Designing a nanobody against 2-iminobutanoate/2-iminopropanoate deaminase

The site on this Pseudomonadota enzyme mixes small nonpolar patches with charged side chains and exposed backbone. A binder has to cover the former while replacing the hydrogen bonds that water gives the latter. All structures and binding outcomes here come from computation, not measurement.

Target: MKTINSPQVTLPAGHYSHATVAGNLVFVSGQLPFPLDSKVLPEGIEAQTLQALKNVESVLISAGSSLPNLLNVQIFISDIALWPVVNQVYSEFLKDAKPARTIVPCNTLHYGALIEINAVAQVAEV

Starting nanobody: QVQLAESGGGLVQAGGSLRLSCAASGRTSSNFATGWFRQAPGKERDFVAGIGWSGDSTYYADSVKGRFTITRDNYKNTLYLQMDSLKPEDTAVYYCKGFVRLSPGSPAVAVWGQGTLVTVSS

This is the structural model for those sequences.
């Protein structure tokens, strides 16, 4: 098993890696929408969704994977009312990539974040 | 079949610049994520820079941030890496990596170039 920390995502503050790799599978830890080396969340759900997705993509690229290789995405939102904006930003970002997906309304996320995203992807070599 | 070919490597003095090119031939798409990796002697292949699937996002390793710039010319199907302020520790074989999706909904399959050597002398 291999651990991955993306240079484009703030180093983990807790006991985890940005991702782990086993065989051809990449398991991406939950990404909060912090820009690199910032302790300030972007304002609003639109900006936070975009940033969390960029953090996931950065981890995938660092692990030798890519966005169209996503297999599963779990999205946690602090309020169900956020769902329409999250879905719109997600669809625009992923374009034709359509992994299995769950969006879960939950209570308060860490640091007052509105969204957190984890994922599983694969690495396919020629 | 898809092939990637790197060019632009060579010998350069520290502080100098080089521009690497990666040309794609065969069936390729400008929408695939592409990136640069490098392998120094005796080390593993490390991520250098990448362009996201949408083409709007760029990603850099900490060691090259601010010095290297990745760009893509969709018209020429060519990926570029502008390397400025080069250091001896940047000496490596540089590989470009692309992802090819053969059909909608299929996994993107990684394709590597054969590499181009960059040597930075002090």
């Amino acid at each position: 098993m291999k651990t991955i920390n993306s240079p484009q995502v703030t180093l983990p503050a807790g006991h985890y890696s940005h991702a782990t790799v086993a065989g051809n599978l990449v398991f991406v830890s939950g990404q909060l929408p912090f820009p690199l080396d910032s302790k300030v969340l972007p304002e609003g759900i639109e900006a936070q969704t975009l940033q969390a997705l960029k953090n996931v993509e950065s981890v995938l690229i660092s692990a030798g994977s890519s966005l169209p290789n996503l297999l599963n995405v779990q999205i946690f939102i602090s309020d169900i009312a956020l769902w329409p904006v999250v879905n719109q930003v997600y669809s625009e970002f992923l374009k034709d990539a359509k992994p299995a997906r769950t969006i879960v309304p939950c209570n308060t996320l860490h640091y007052g974040a509105l969204i957190e995203i984890n994922a599983v992807a694969q690495v396919a070599e020629v | 079949q898809v092939q990637l070919a790197e060019s632009g490597g060579g010998l350069v003095q520290a502080g100098g610049s080089l521009r690497l090119s990666c040309a794609a031939s065969g069936r390729t798409s400008s929408n695939f994520a592409t990136g640069w990796f490098r392998q120094a002697p005796g080390k593993e292949r490390d991520f250098v820079a990448g362009i996201g699937w949408s083409g709007d996002s760029t990603y850099y390793a900490d060691s090259v941030k601010g010095r290297f710039t990745i760009t893509r010319d969709n018209y020429k199907n060519t990926l570029y890496l502008q390397m400025d302020s080069l250091k001896p520790e940047d000496t490596a074989v540089y590989y470009c990596k692309g992802f090819v999706r053969l059909s909608p909904g299929s996994p993107a399959v990684a394709v590597w170039g054969q590499g181009t050597l960059v040597t930075v002398s002090s």

Numbering is sequential along each chain, with no antibody scheme. Mutations are always in the nanobody, and each candidate is built on and compared with the reference, the best design so far.

1. P107R replaces a CDR3 proline that only grazes target Asn69 and Gln122. The mutation is predicted to be neutral, and the starting design stays the reference. The arginine brushes the same residues plus Pro68 and Leu71, apparently without gaining a firm hold.

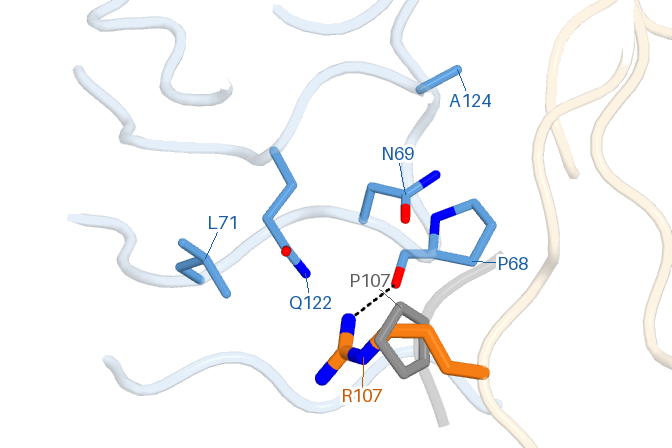
P107R near target Pro68, Asn69 and Gln122, with the old side chain gray, the new one orange and target residues blue. These views use one predicted model apiece and draw its polar contacts as dashes; a bond that most other predictions lack is treated as absent in the text.

2. Y59N/F99A/A110Y changes CDR2 Tyr59, which lies on target Gln8, Glu57, Ser58 and Ile61 and hydrogen-bonds to Glu57. In CDR3, Phe99 covers target Ser65 and Ser66, while Ala110 pairs with the backbone of Ala124 and Val126. The candidate is far less likely to bind, by the model, and has no reliable pose. Losing aromatic surface or crowding the backbone pairing could each be responsible.

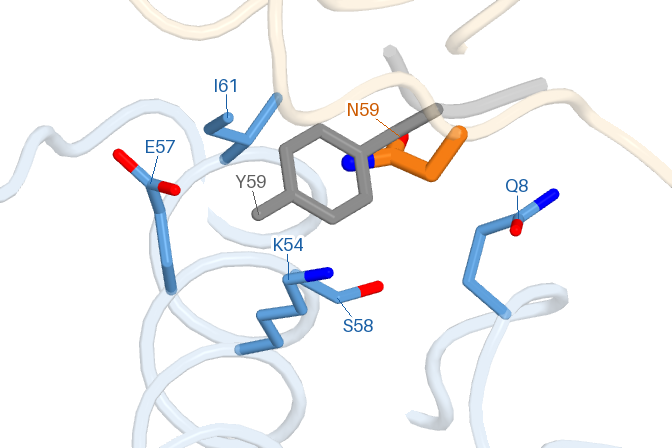
Y59N, laid onto the earlier design's pose, with target Gln8, Glu57, Ser58 and Ile61.

3. F32M/L102R/P107R combines the arginine at 107 with changes at CDR1 Phe32 and CDR3 Leu102, neither in steady contact with the target. It is predicted to bind far better and becomes the reference. Met32 and Arg102 make no lasting contact either, but Arg107 now rests on target Gln122 and hydrogen-bonds to the backbone of Val123 and Glu125. Since P107R alone was neutral, its companions may help position the loop.

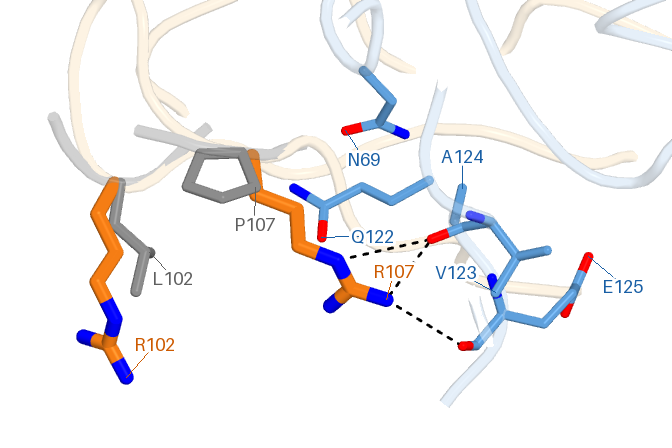
P107R and L102R with target Asn69, Gln122, Val123 and Glu125.

4. A108G removes the methyl from a CDR3 residue that touches target Pro68 and makes a backbone hydrogen bond to Asn69. This is expected to hurt badly, and no dependable pose emerges. Glycine can still make that bond, so added flexibility or lost packing is the likelier cause.

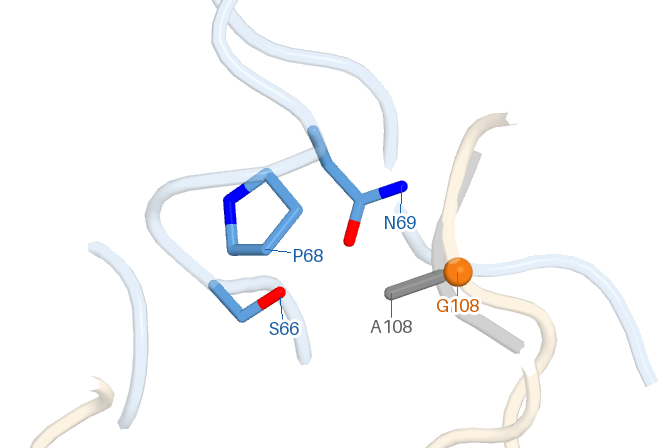
A108G beside target Ser66, Pro68 and Asn69.

5. S29P alters a CDR1 serine with no steady target contact. It outperforms the reference in silico and is carried forward. Pro29 also stays off the target, but nanobody Trp53 gains packing on target Leu94 and Ala97, while Arg107 loses its bond to Glu125. Proline may act indirectly by stiffening CDR1.

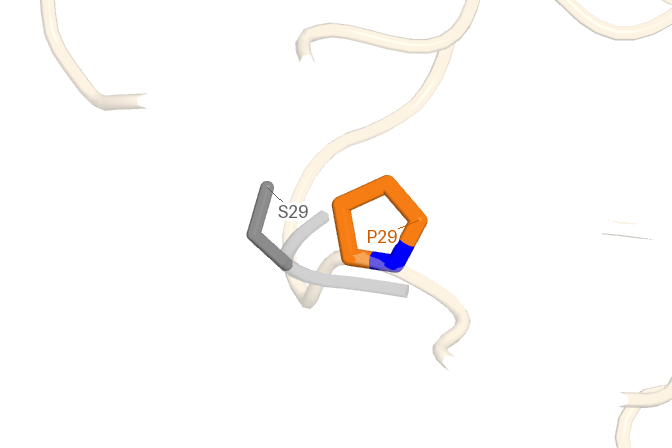
S29P, with the old binder laid onto the new pose and no target residue close enough to draw.

6. R107P/A108G/V109I rewrites a CDR3 stretch in which Arg107 lies against target Gln122, Ala108 bonds to Asn69 and Val109 rests on Val126. The predicted effect is strongly deleterious. Gly108 and Ile109 preserve those contacts, but Pro107 hardly reaches the target, and nanobody Lys97 loses a salt bridge to target Glu125. A change in loop shape is plausible, though no single mutation can be blamed.

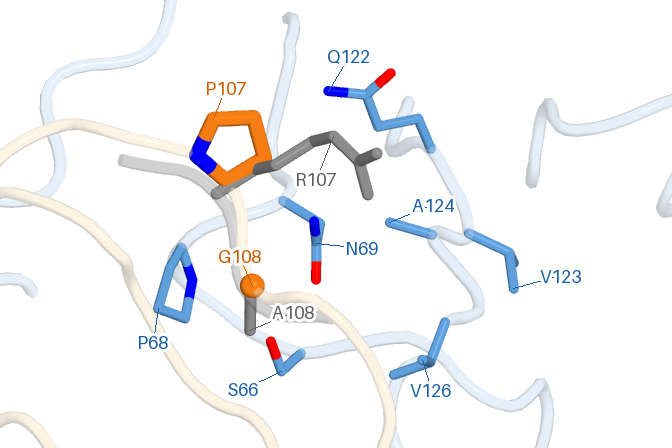
R107P and A108G with target Pro68, Asn69, Gln122 and Val126.

7. S57N/Y59K/F99I changes CDR2 Ser57, which skims target Lys54 and Glu57, along with Tyr59 on the same helix and Phe99, now spread over target Ile61, Gly64, Ser65, Ser66 and Ala124. Predicted binding is far worse, with no trustworthy pose. Lysine and isoleucine probably cannot reproduce the broad, flat contact of the rings, although the effects are not separated.

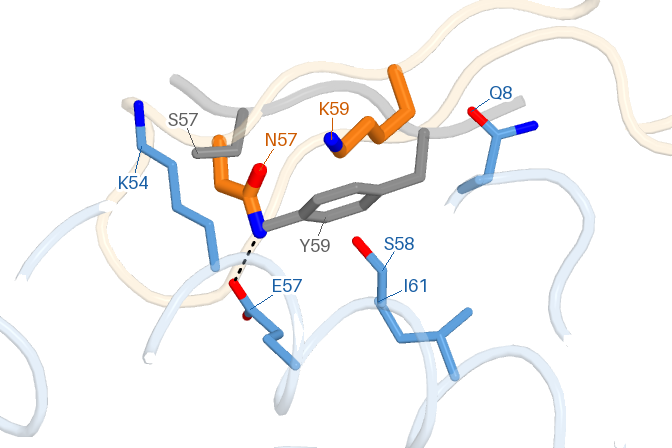
Y59K and S57N with target Lys54, Glu57, Ser58 and Ile61.

8. R107P alone restores the original proline where arginine leans on target Gln122. It underperforms heavily in silico. Pro107 makes only glancing contact, and nanobody Trp53 loses target Leu94, Lys95 and Ala97. Arginine therefore matters in this background despite being neutral in the starting one, perhaps because it helps seat the whole binder.

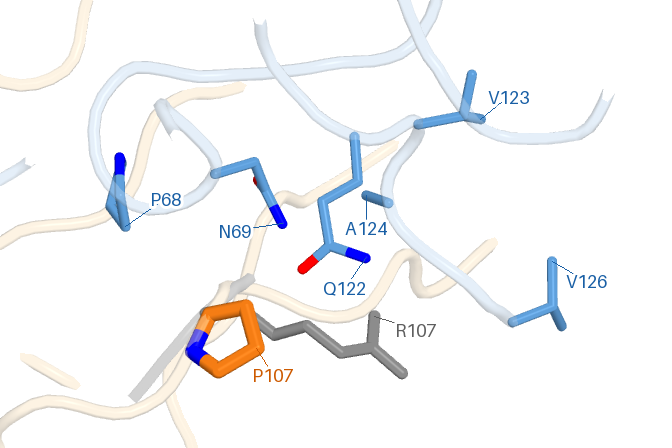
R107P near target Pro68, Asn69 and Gln122.

9. S57R puts a long cation where nanobody Ser57 lightly touches target Lys54 and Glu57. The model makes it less likely to bind. The arginine forms a salt bridge with target Glu57 and packs against Lys54 and Phe93, but nanobody Lys97, Ala110 and Trp112 all lose interactions with target Glu125. The local gain seems to be paid for across the interface.

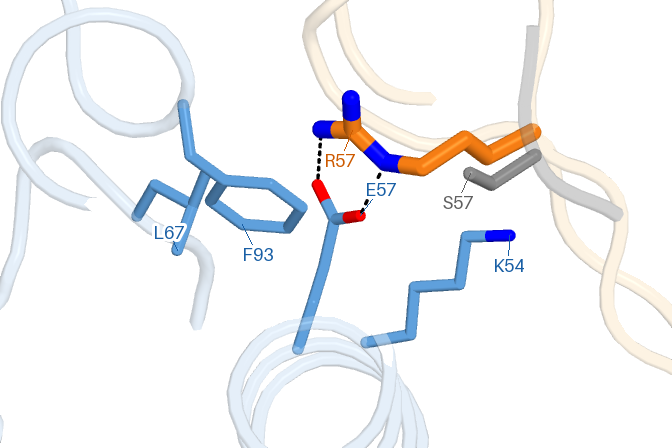
S57R with target Lys54, Glu57 and Phe93.

10. T58S trims a methyl from a CDR2 threonine that has no consistent contact with the target. This is predicted to be beneficial, and the candidate becomes the reference. The serine makes no steady contact either, and nanobody Asp62 lets go of target Pro7. The contacts do not explain the gain.

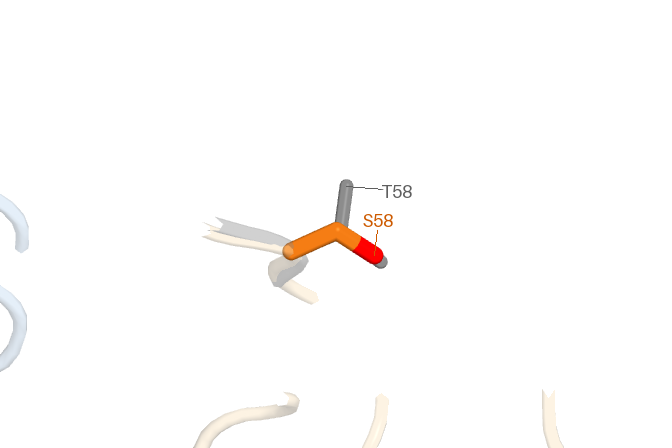
T58S, with no target residue near enough to be drawn.

11. V109A shortens the CDR3 valine that sits on target Val126. Predicted binding is about the same, so the reference keeps valine. Ala109 only brushes target Ala124 and Glu125, and nanobody Lys97 loses its salt bridge. However, Arg107 gains a hydrogen bond to target Gln122, and Ala110 shifts its backbone pairing from Ala124 to Glu125, which may compensate.

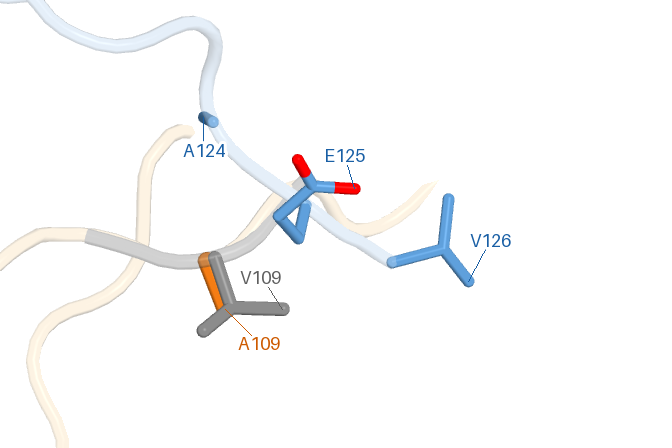
V109A beside target Ala124, Glu125 and Val126.

12. S57A/F99V/R101F changes the lightly engaged Ser57, the broadly packed Phe99 and CDR3 Arg101, which lies on target Pro68 and forms a salt bridge with Asp96. The combination is expected to hurt greatly. The pose shifts, with Ala57 on target Lys54, Val99 retaining only Ser66, and Phe101 against Pro68, Asp96 and Ala97. The new packing evidently does not make up for the lost coverage and charge pairing.

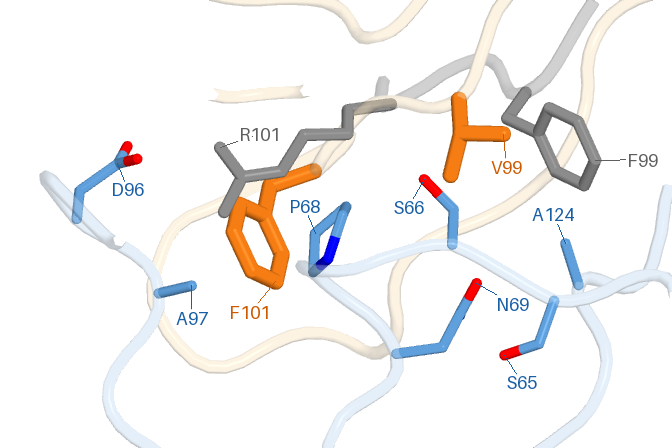
F99V and R101F with target Ser65, Ser66, Pro68 and Asp96.

13. R101Y changes only the arginine that meets target Pro68 and Asp96. The candidate is predicted to bind much worse and yields no credible pose. Tyrosine, like phenylalanine, offers surface but no positive charge, which suggests that the salt bridge is important.

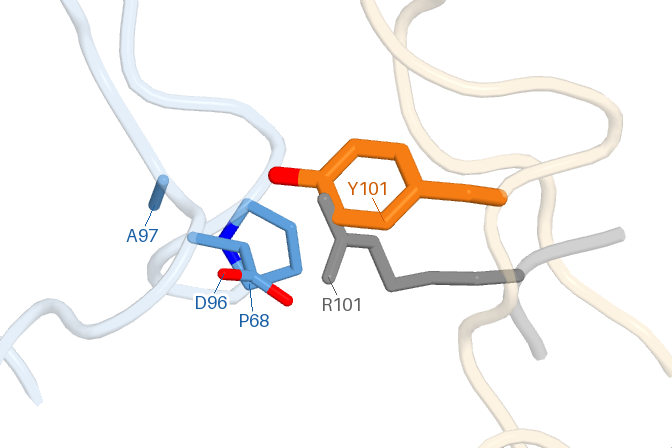
R101Y with target Pro68, Asp96 and Ala97.

14. W53Y/Y59H/R107Y replaces CDR2 Trp53, which spans target Leu67, Pro68, Leu94, Lys95 and Ala97, along with Tyr59 on the helix and Arg107, here only loosely touching the Gln122 area. In silico, it underperforms by a wide margin. Tyr53 keeps Leu67 and Pro68 and hydrogen-bonds to Asp96, but misses the rest of the patch. His59 gives up target Glu57 for a bond to Ser58, and Tyr107 makes little contact. The smaller rings may cover too little, though the individual costs are unknown.

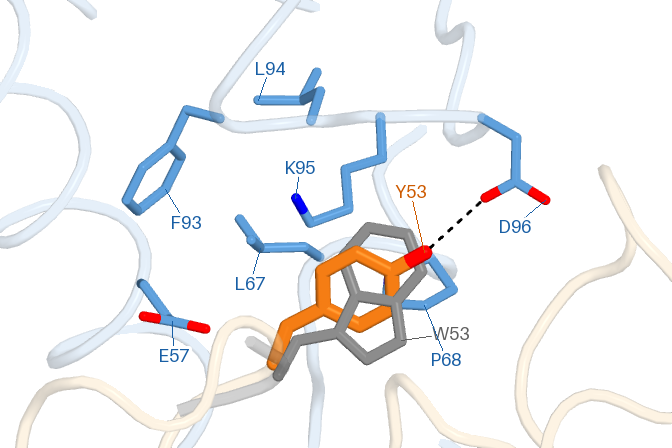
W53Y with target Leu67, Pro68, Leu94 and Asp96.

15. Y59H isolates the change at the tyrosine that covers target Lys54, Glu57, Ser58 and Ile61 and hydrogen-bonds to Glu57. It is predicted to be highly deleterious. Histidine packs only on target Gln8 and Ser58, and nanobody Phe99 loses Ile61. Aromaticity alone seems insufficient without tyrosine's reach and hydroxyl.

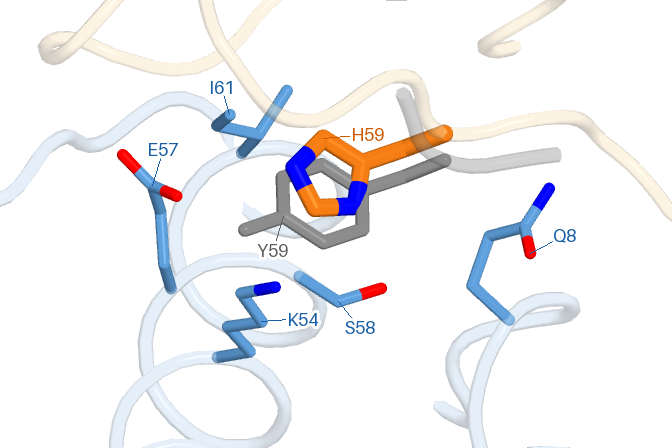
Y59H with target Gln8, Glu57, Ser58 and Ile61.

16. Y59S keeps a hydroxyl but removes the ring from that same helix contact. It is predicted to bind worse. Serine touches only target Gln8 and is presumably too short to bond to Glu57. The contacts do not show why it costs less than histidine.

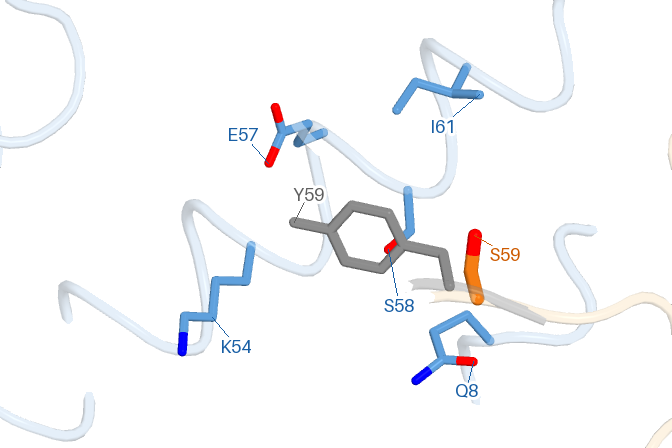
Y59S with target Gln8, Lys54, Glu57 and Ile61.

17. G52Y/S57D/A108G changes CDR2 Gly52 and Ser57, both at the fringe of the target's Glu57 helix, and Ala108, whose backbone bonds to target Asn69. By the model, binding is far less likely. Tyr52 packs on target Lys54 and Glu57, Asp57 forms a salt bridge with Lys54, and Gly108 keeps its bond. Yet the pose shifts, pulling framework Phe47 off target Ile61 and Ser62. Added bulk may displace the binder, but A108G was already costly alone.

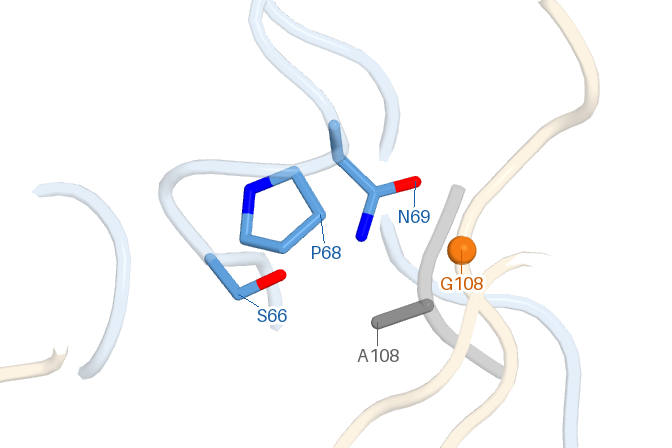
A108G with target Ser66, Pro68 and Asn69.

The best design is candidate 10, which carries S29P/F32M/T58S/L102R/P107R. It has a confidently modelled interface and is predicted to bind far better than the start.

Final nanobody: QVQLAESGGGLVQAGGSLRLSCAASGRTPSNMATGWFRQAPGKERDFVAGIGWSGDSSYYADSVKGRFTITRDNYKNTLYLQMDSLKPEDTAVYYCKGFVRRSPGSRAVAVWGQGTLVTVSS

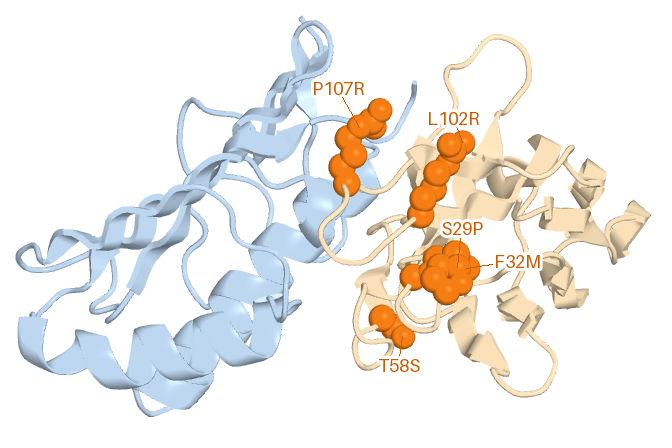
The final complex, with the target pale blue, the binder pale orange and side chains that differ from the start as orange spheres.

For this target, the predictions favor large aromatics over the helix and neighboring loops. Nanobody Tyr59 supplies both packing and a hydrogen bond to target Glu57, Trp53 spans the patch from Leu67 to Ala97, and Phe99 joins Phe47 around Ile61. Trp53 and Phe99 were changed only in combinations, so their case is less direct.

They also favor positive charges facing the target's acids, with nanobody Arg101 on Asp96 and Lys97 on Glu125. CDR3 should keep Ala108 and Ala110 for backbone bonds to target Asn69 and Ala124, and Arg107 in this background, while position 109 accepts valine or alanine. Residues without steady contact are worth varying, as Pro29 and Ser58 show. The changes to avoid are shrinking Tyr59, removing the charge at 101, placing glycine at 108, and enlarging Ser57 for a salt bridge that costs contacts elsewhere.